Reading a nanobody interface on the S4 domain of a tyrosine--tRNA ligase

The target is the S4 RNA-binding domain of tyrosine--tRNA ligase from Levilactobacillus brevis: TNIVELLTETAIEPSRRQAREDITNGAITINGERCTDTDAQLNPKTNFSGKFMVIRRGKKNYFLAKVK

The starting binder is a nanobody (VHH): QVQLVESGGGLVQAGGSLRLACIASGRTFSNYIMAWFRQAPGKEREFVAAIDWSDGDTYYGESVKGRFTISRDNAKNTVYLQMNRLKPEDTAVYFCAADRRSSSDVVTIVNAAFWGQGTQVTVSS

Computed backbone of the complex, before any changes:
Amino acid sequence: TNIVELLTETAIEPSRRQAREDITNGAITINGERCTDTDAQLNPKTNFSGKFMVIRRGKKNYFLAKVK
Amino acid sequence: QVQLVESGGGLVQAGGSLRLACIASGRTFSNYIMAWFRQAPGKEREFVAAIDWSDGDTYYGESVKGRFTISRDNAKNTVYLQMNRLKPEDTAVYFCAADRRSSSDVVTIVNAAFWGQGTQVTVSS
């Protein structure tokens, strides 16, 4: 799943534009690692112990994304 | 409004156990996720564990999987974190957090609107 799509479909970001801006500015971490590539693909098996990921937006906004 | 209060921290020897409690007040949590995070000095806040109240699913950070157990007590509106086989690396301030579960495809723990003040856990070698 593309990171911009994930962030907007989950409403973590209000729009694709805001999502790209926040990613490029380094405001997004995935499982504690900063993600700055707006084309990044998120692989549940690699990044989530097969079940979930923890996303931080900005300084204190944490989200748990459950993988179906 | 939700208030979260952590307790149960303290000093413990490596290999020992502690049980943290997070008491929530202000409303019913049937559609909430409750989570524990921790932060050691000089490090970013790290996810520890979470429990989804709606289905009882639990989620664990890789560094604590197999050693920590998250559970809940609906009657007391309380979430517990049982910490076993503690290591010096587990030393941190532990924070409880909560937010409403969103969307059927993604379960969310939303921004710091409902965070506790933290409880210190220190594991000596």

Residues are numbered sequentially along each chain, without an antibody numbering scheme. The site on the target includes strand residues Phe52, Val54, Arg56 and Tyr62 through Val67, with Lys68 just beyond and a helix carrying Glu5, Leu6, Glu9 and Thr10. At the start, the binder's framework covers the greasy strand surface, its CDR2 residues Asp55, Asp57 and Tyr59 gather around target Lys66, and its CDR3 reaches target Phe63, Lys66 and Lys68.

All structures and binding effects here are computed estimates that only experiments could confirm. Each round makes several swaps in the parent sequence, meaning the best design so far, and is judged against it.

What does V106I/V107L/I109T do in CDR3? The prediction is essentially unchanged, so the parent sequence stays. Binder residue 107 leaves target Lys66 and, as leucine, packs against target Leu6, Thr10, Ala65 and Val67. Binder Thr109 meets target Thr10 where isoleucine met Phe63, while Ile106 makes only glancing contact. The new packing may simply offset the old.

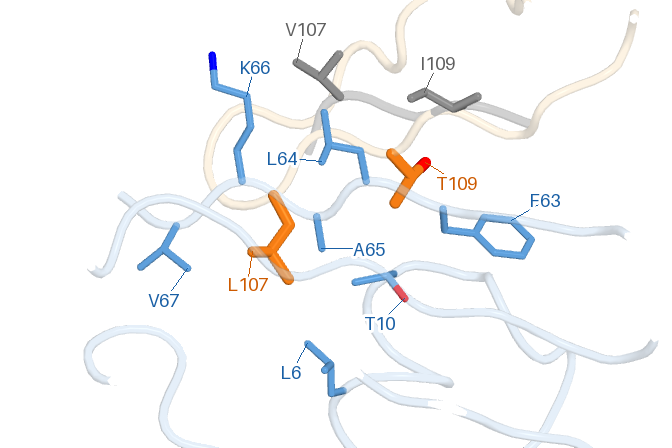
V107L/I109T near target Leu6, Thr10, Phe63 and Lys66, with the old binder laid onto the new pose, old side chains gray, new ones orange and target residues blue. The close-ups each come from a single predicted structure, whose polar contacts are dashed; the description keeps to bonds found in a majority of the models.

How does A50P/D55S/D57S fare in CDR2? It comes out behind in the prediction and is dropped. Binder Asp55 and Asp57 both form salt bridges with target Lys66, which neutral serines cannot, and proline constrains the backbone at binder position 50, near target Leu64. The variant has no reliable pose, so these explanations are inferences.

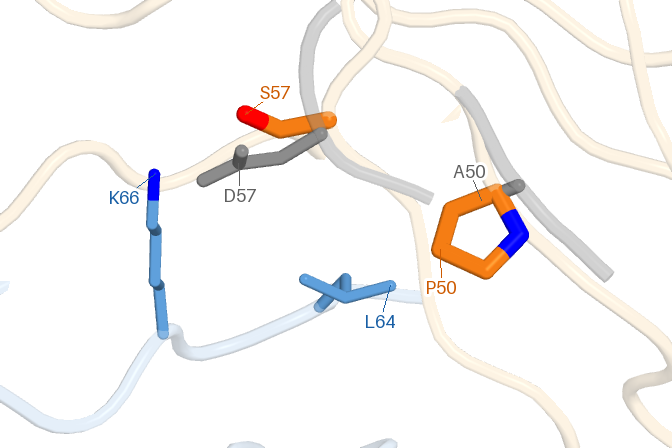
D57S/A50P laid onto the earlier pose, beside target Leu64 and Lys66.

What follows from Y59F/T108I/V110D? The set is expected to hurt, and the model cannot place the binder with confidence. Binder Tyr59 packs against target Phe52 and Lys66 and hydrogen bonds to that lysine; phenylalanine lacks the hydroxyl for this. Binder Thr108 only grazes target Leu64. V110D puts a charge near target Tyr62 and Phe63, a plausible cost on an aromatic surface.

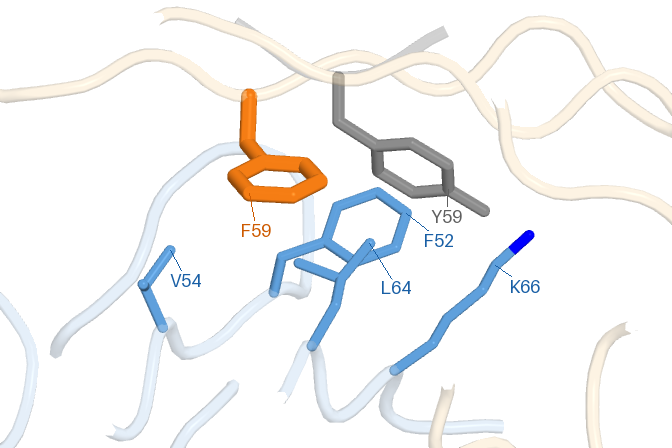
Y59F with target Phe52, Val54, Leu64 and Lys66.

And Y59F/T108M/N111S? This variant is predicted to be level with the parent sequence and is not kept. Binder Phe59 loses the hydrogen bond but packs on target Phe52, Leu64 and Lys66, suggesting that the hydroxyl is dispensable here. Binder Met108 and Ser111 stay marginal. Elsewhere, binder Asp57 gains a salt bridge to target Lys51, and binder Arg45 leaves target Tyr62.

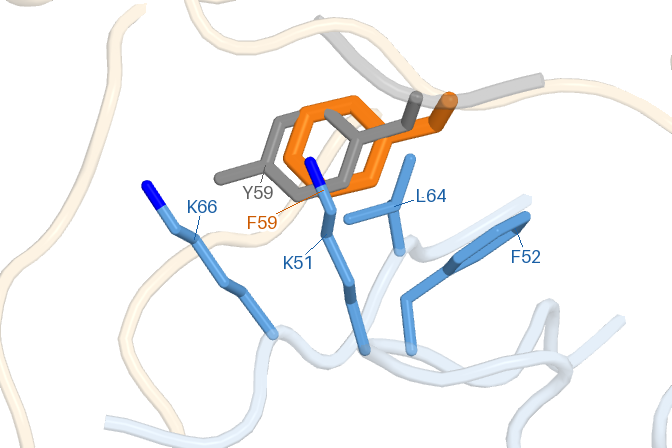
Y59F with target Lys51, Phe52, Leu64 and Lys66.

Does S104P/V106L/T108L matter? It makes no real difference to the prediction, and the parent sequence stands. Binder position 104 loses its backbone hydrogen bond to target Lys68, and neither new leucine finds a lasting partner. Extra hydrophobic bulk probably offers little when it does not meet the target.

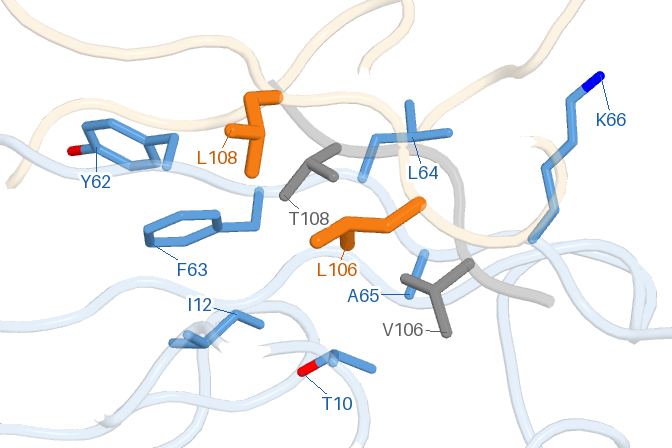
V106L/T108L with target Thr10, Ile12 and Tyr62 through Lys66.

Where does D57G/Y59W/T108G land? It falls behind in the prediction, with no dependable pose. Binder position 57 gives up the charge that pairs with target Lys66, and tryptophan needs more room than binder Tyr59 takes beside target Phe52. The glycines may also loosen both loops.

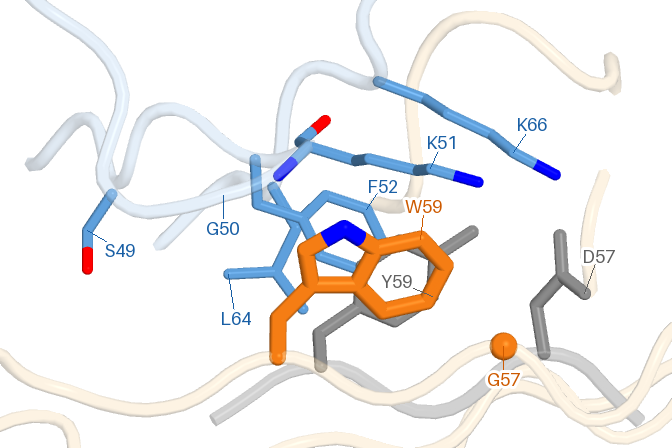
Y59W/D57G with target Ser49, Lys51, Phe52, Leu64 and Lys66.

What about D55E/Y59P/S104N? These swaps are expected to hurt and leave the pose uncertain. Glutamate keeps the charge that binder Asp55 offers target Lys66, and binder residue 104 binds target Lys68 through backbone that asparagine also has. Proline is the likelier problem, since it removes the binder's aromatic ring from target Phe52 and can disrupt a strand.

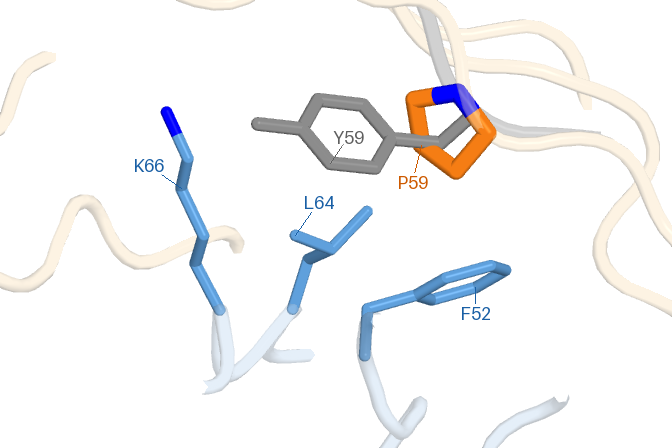
Y59P laid onto the earlier pose, beside target Phe52, Leu64 and Lys66.

What happens with A50S/D52F/V106F? The parent sequence comes out ahead in the prediction. Binder Ala50 lies at the edge of target Leu64, and binder Asp52 and Val106 just brush target Lys66. Large rings might crowd that lysine, but such faint contacts and an unresolved new pose explain little.

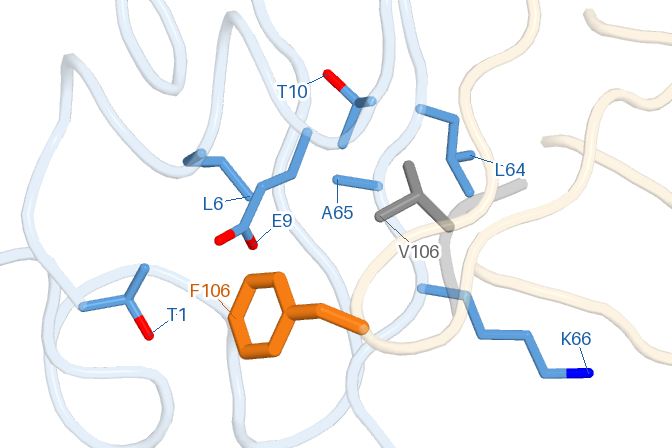
V106F laid onto the earlier pose, near target Leu6, Glu9, Thr10 and Lys66.

How does the model treat Y59H/D105N/I109P? It expects the combination to hurt and settles on no clear pose. Histidine offers target Phe52 a smaller, more polar ring than binder Tyr59. Asparagine cannot keep the salt bridge from binder Asp105 to target Lys68, and proline stiffens the binder where Ile109 rests on target Phe63. Any of these could contribute.

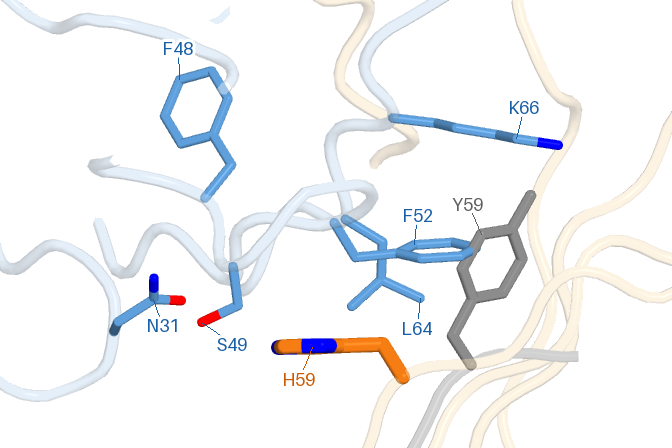
Y59H with target Phe48, Phe52, Leu64 and Lys66.

What is the effect of A50R/D57I/I109Y? This variant comes out far behind in the prediction, without a trustworthy pose. A long, positive arginine replaces the binder's small Ala50 near target Leu64, while binder Asp57 no longer offers a negative charge to target Lys66. That shift probably suits a lysine-bearing site poorly. Tyrosine also adds bulk where binder Ile109 meets target Phe63.

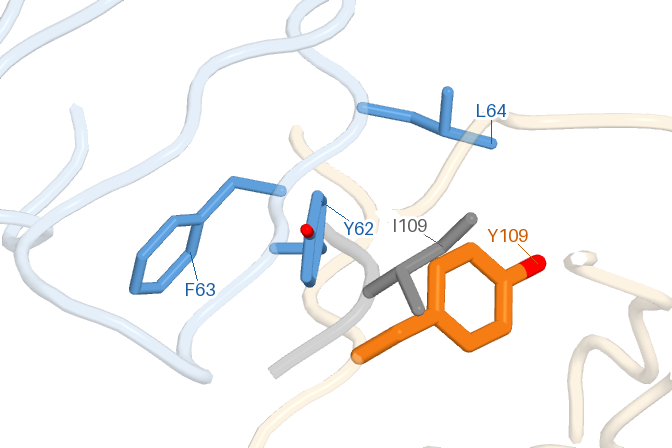
I109Y with target Tyr62, Phe63 and Leu64.

How does D105Y/I109P/N111D compare? It too trails in the prediction and cannot be placed reliably. Again the binder loses the acid facing target Lys68 and takes a proline beside target Phe63, now with a new charge near target Tyr62. Because the first two changes also arrive together in the earlier I109P round, their effects remain entangled.

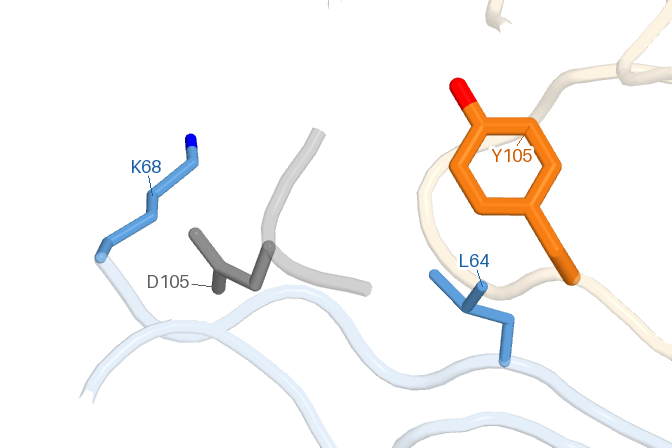
D105Y laid onto the earlier pose, with target Leu64 and Lys68.

What comes of Y59L/D105W/V106W? The swaps are expected to hurt, and no firm pose emerges. Leucine removes the flat ring and hydroxyl that binder Tyr59 presents to target Phe52 and Lys66. The neighboring tryptophans remove the binder's charge opposite target Lys68 and may be too bulky near target Lys66.

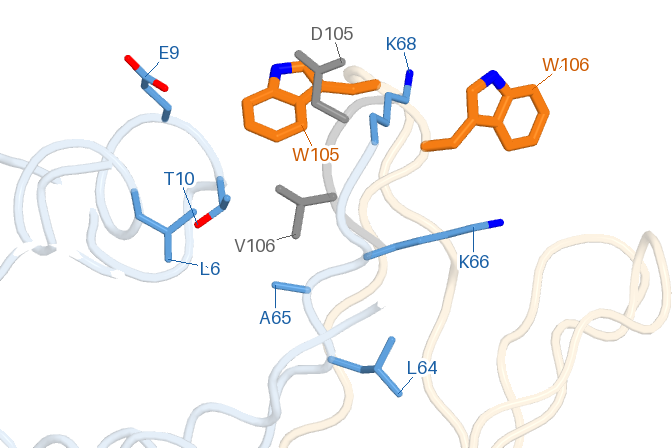
V106W/D105W laid onto the earlier pose, near target Leu6, Glu9, Lys66 and Lys68.

Does D52S/V107S/I109L shift the balance? The prediction holds about steady, so nothing is carried forward. Binder Ser52 has no stable contact, and binder positions 107 and 109 exchange their packing on target Lys66 and Phe63 for light touches around target Leu64. Binder Glu62 gains a hydrogen bond to the backbone of target Ser49. The original CDR3 packing may be contributing little.

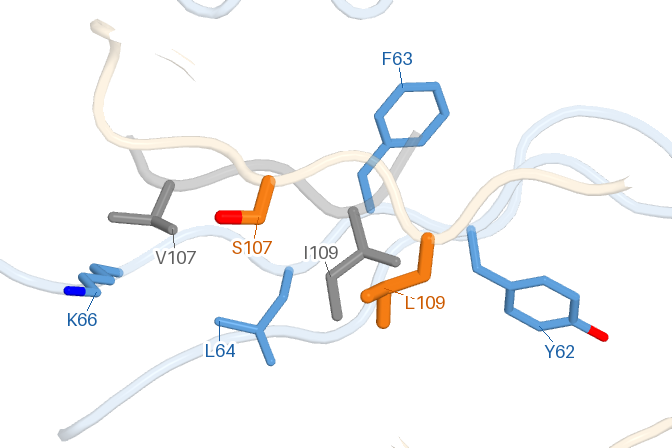
I109L/V107S with target Tyr62, Phe63, Leu64 and Lys66.

What does D55E/T108I/I109Q bring? It draws level in the prediction and is set aside. Binder Ile108 packs on target Lys66, and binder residues 106 and 108 form backbone hydrogen bonds with target Lys66 and Leu64, respectively. Binder Gln109 and Val107 rest on target Phe63. These gains may be cancelled as binder Glu55 loses the salt bridge and binder Arg45 leaves target Tyr62. With T108I and Y59F each tolerated in some setting, V110D becomes the main suspect in the set they shared.

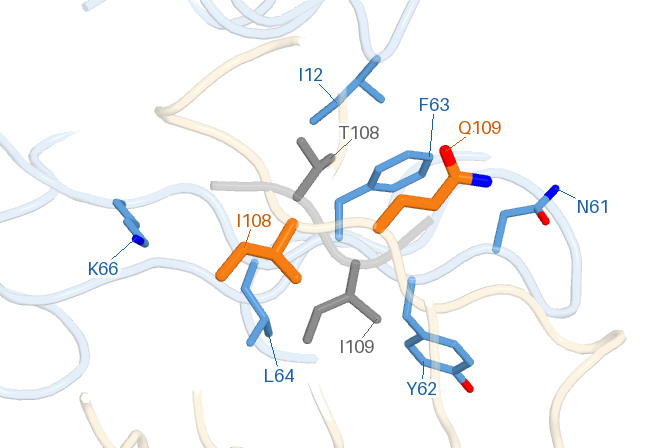
T108I/I109Q with target Ile12, Tyr62, Phe63, Leu64 and Lys66.

What changes with I33M/V106L/V107A? This variant comes out ahead in the prediction and becomes the parent sequence. In the binder's CDR1, flexible Met33 reaches target Phe52, Leu64 and Lys66, where isoleucine had no steady contact. Binder Leu106 packs against Glu5, Leu6 and Glu9 of the target helix and makes a backbone hydrogen bond with target Lys68. Binder Ala107 only skims the surface that surrounds it.

CDR3 now lies differently: binder Thr108 and Ala112 pair backbone to backbone with target Lys66 and Tyr62, and binder Ile109 nestles among target Thr10, Ile12, Phe63 and Ala65. Since V106L found no partner earlier, its fit probably depends on the accompanying swaps.

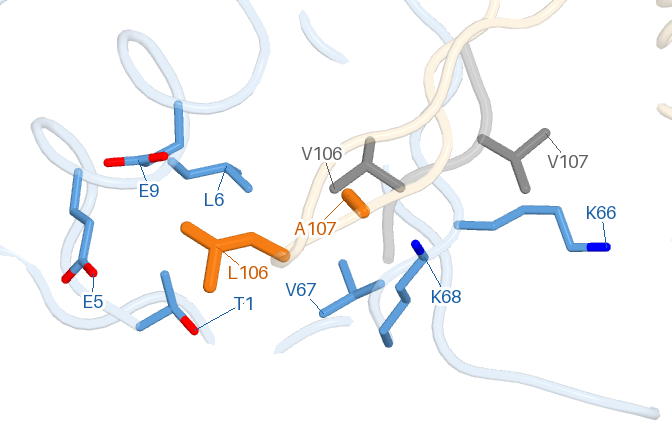
V106L/V107A near target Glu5, Leu6, Glu9 and Lys66 through Lys68, with the old binder laid onto the new pose.

How does R101Y/I109V/A112L play out? It is expected to help, and all its swaps are kept. Binder Arg101 holds a positive charge near target Lys66; tyrosine removes that likely repulsion without yet making a steady contact. Binder Val109 fills the same hydrophobic pocket as isoleucine. Binder Leu112 keeps the backbone bond and packing with target Tyr62 and extends to target Leu64. The predicted gain cannot be assigned to one swap, and it comes despite binder Asp57 losing its salt bridge to target Lys66.

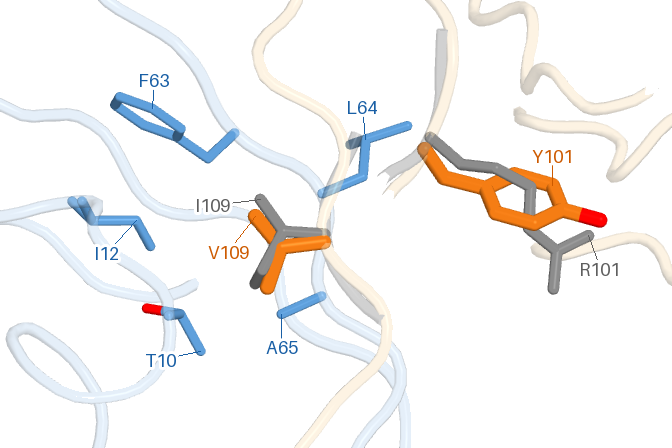
I109V/R101Y with target Thr10, Ile12, Phe63, Leu64 and Ala65.

Where does Y59M/A107G/L112H leave the design? Far behind in the prediction, so the parent sequence stays. Binder Met59 packs on target Phe48, Phe52 and Leu64 but leaves Lys66. Binder Gly107 loses its light contact with the target helix, and the more polar His112 no longer covers target Leu64. Binder Phe37 also leaves target Val54, and binder Leu106 loses its backbone bond to target Lys68. New salt bridges from binder Asp57 to target Lys51 and Lys66 apparently cannot make up for this.

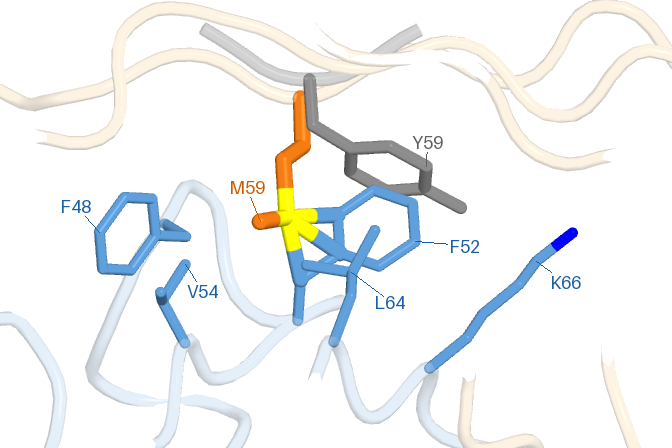
Y59M with target Phe48, Phe52, Val54, Leu64 and Lys66.

What does the prediction make of S103Y/T108N/N111P? The variant comes out ahead and takes over as the parent sequence. Binder Asn108 keeps the backbone pairing with target Lys66 and adds a hydrogen bond to target Lys68, a natural partner for an amide. Binder Pro111 still packs on target Phe63 and may steady the loop, while binder Tyr103 has no lasting contact. Binder Tyr101 now packs on and hydrogen bonds to target Lys66, and binder Ala107 settles against target Val67. The credit belongs to the set.

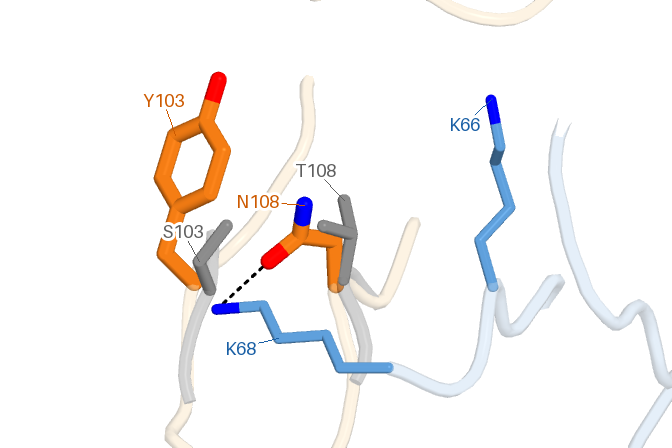
T108N/S103Y with target Lys66 and Lys68.

What results from Y59V/N108E/L112Y? The combination is expected to hurt badly and is discarded. Binder Val59 touches target Phe48 and Phe52 but loses the tyrosine's contacts with target Asn47 and Lys66. Binder Glu108 packs on target Lys68 without the hydrogen bond, and forms no salt bridge despite its charge. Binder Tyr112 keeps its backbone bond to target Tyr62 but stops packing on it. The binder's Phe37, Phe47 and Tyr101 also lose contacts, suggesting a wider disturbance that a new salt bridge from binder Glu44 to target Arg34 does not repair.

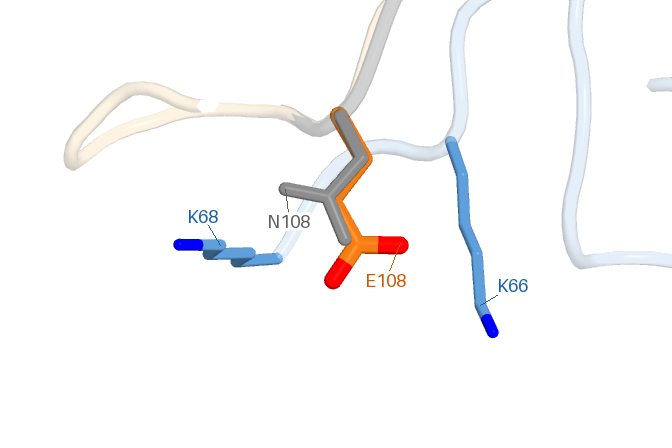
N108E with target Lys66 and Lys68.

The best design overall carries I33M/R101Y/S103Y/V106L/V107A/T108N/I109V/N111P/A112L. It comes out far ahead of the start in the prediction, with a confidently modelled interface: QVQLVESGGGLVQAGGSLRLACIASGRTFSNYMMAWFRQAPGKEREFVAAIDWSDGDTYYGESVKGRFTISRDNAKNTVYLQMNRLKPEDTAVYFCAADRYSYSDLANVVPLAFWGQGTQVTVSS

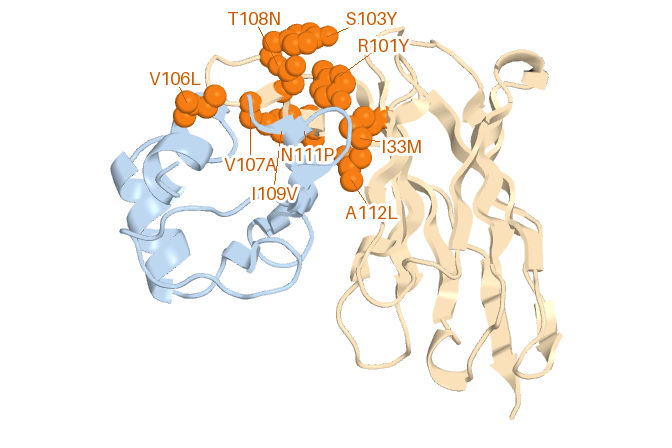
The final complex, with the target pale blue, the binder pale orange and side chains that differ from the start as orange spheres.

For this target, the predictions favor a CDR3 that runs along the exposed strand, with binder residues 106, 108, 110 and 112 making backbone hydrogen bonds to target Lys68, Lys66, Leu64 and Tyr62. Fitted side chains support this pairing: leucine at binder 106 against the helix, alanine at 107, asparagine at 108 toward target Lys68, valine or isoleucine in the pocket at 109, proline at 111 and leucine at 112. Binder Met33, Phe37, Phe47 and Trp115 cover the hydrophobic face around target Phe52, Val54, Tyr62 and Leu64, while binder Glu44 pairs with target Arg56.

Around target Lys66, the predictions favor acids and aromatic rings, namely binder Asp52, Asp55, Tyr59 and Tyr101. Only phenylalanine stands in for binder Tyr59 without a predicted loss, and only in one combination. The predictions argue against positive charge near that lysine, stripping acids from CDR2, proline at binder 109, charge at 110, and replacing Leu112 with a polar ring. Because swaps always come in groups, these are leads from combinations, each still needing a test of its own.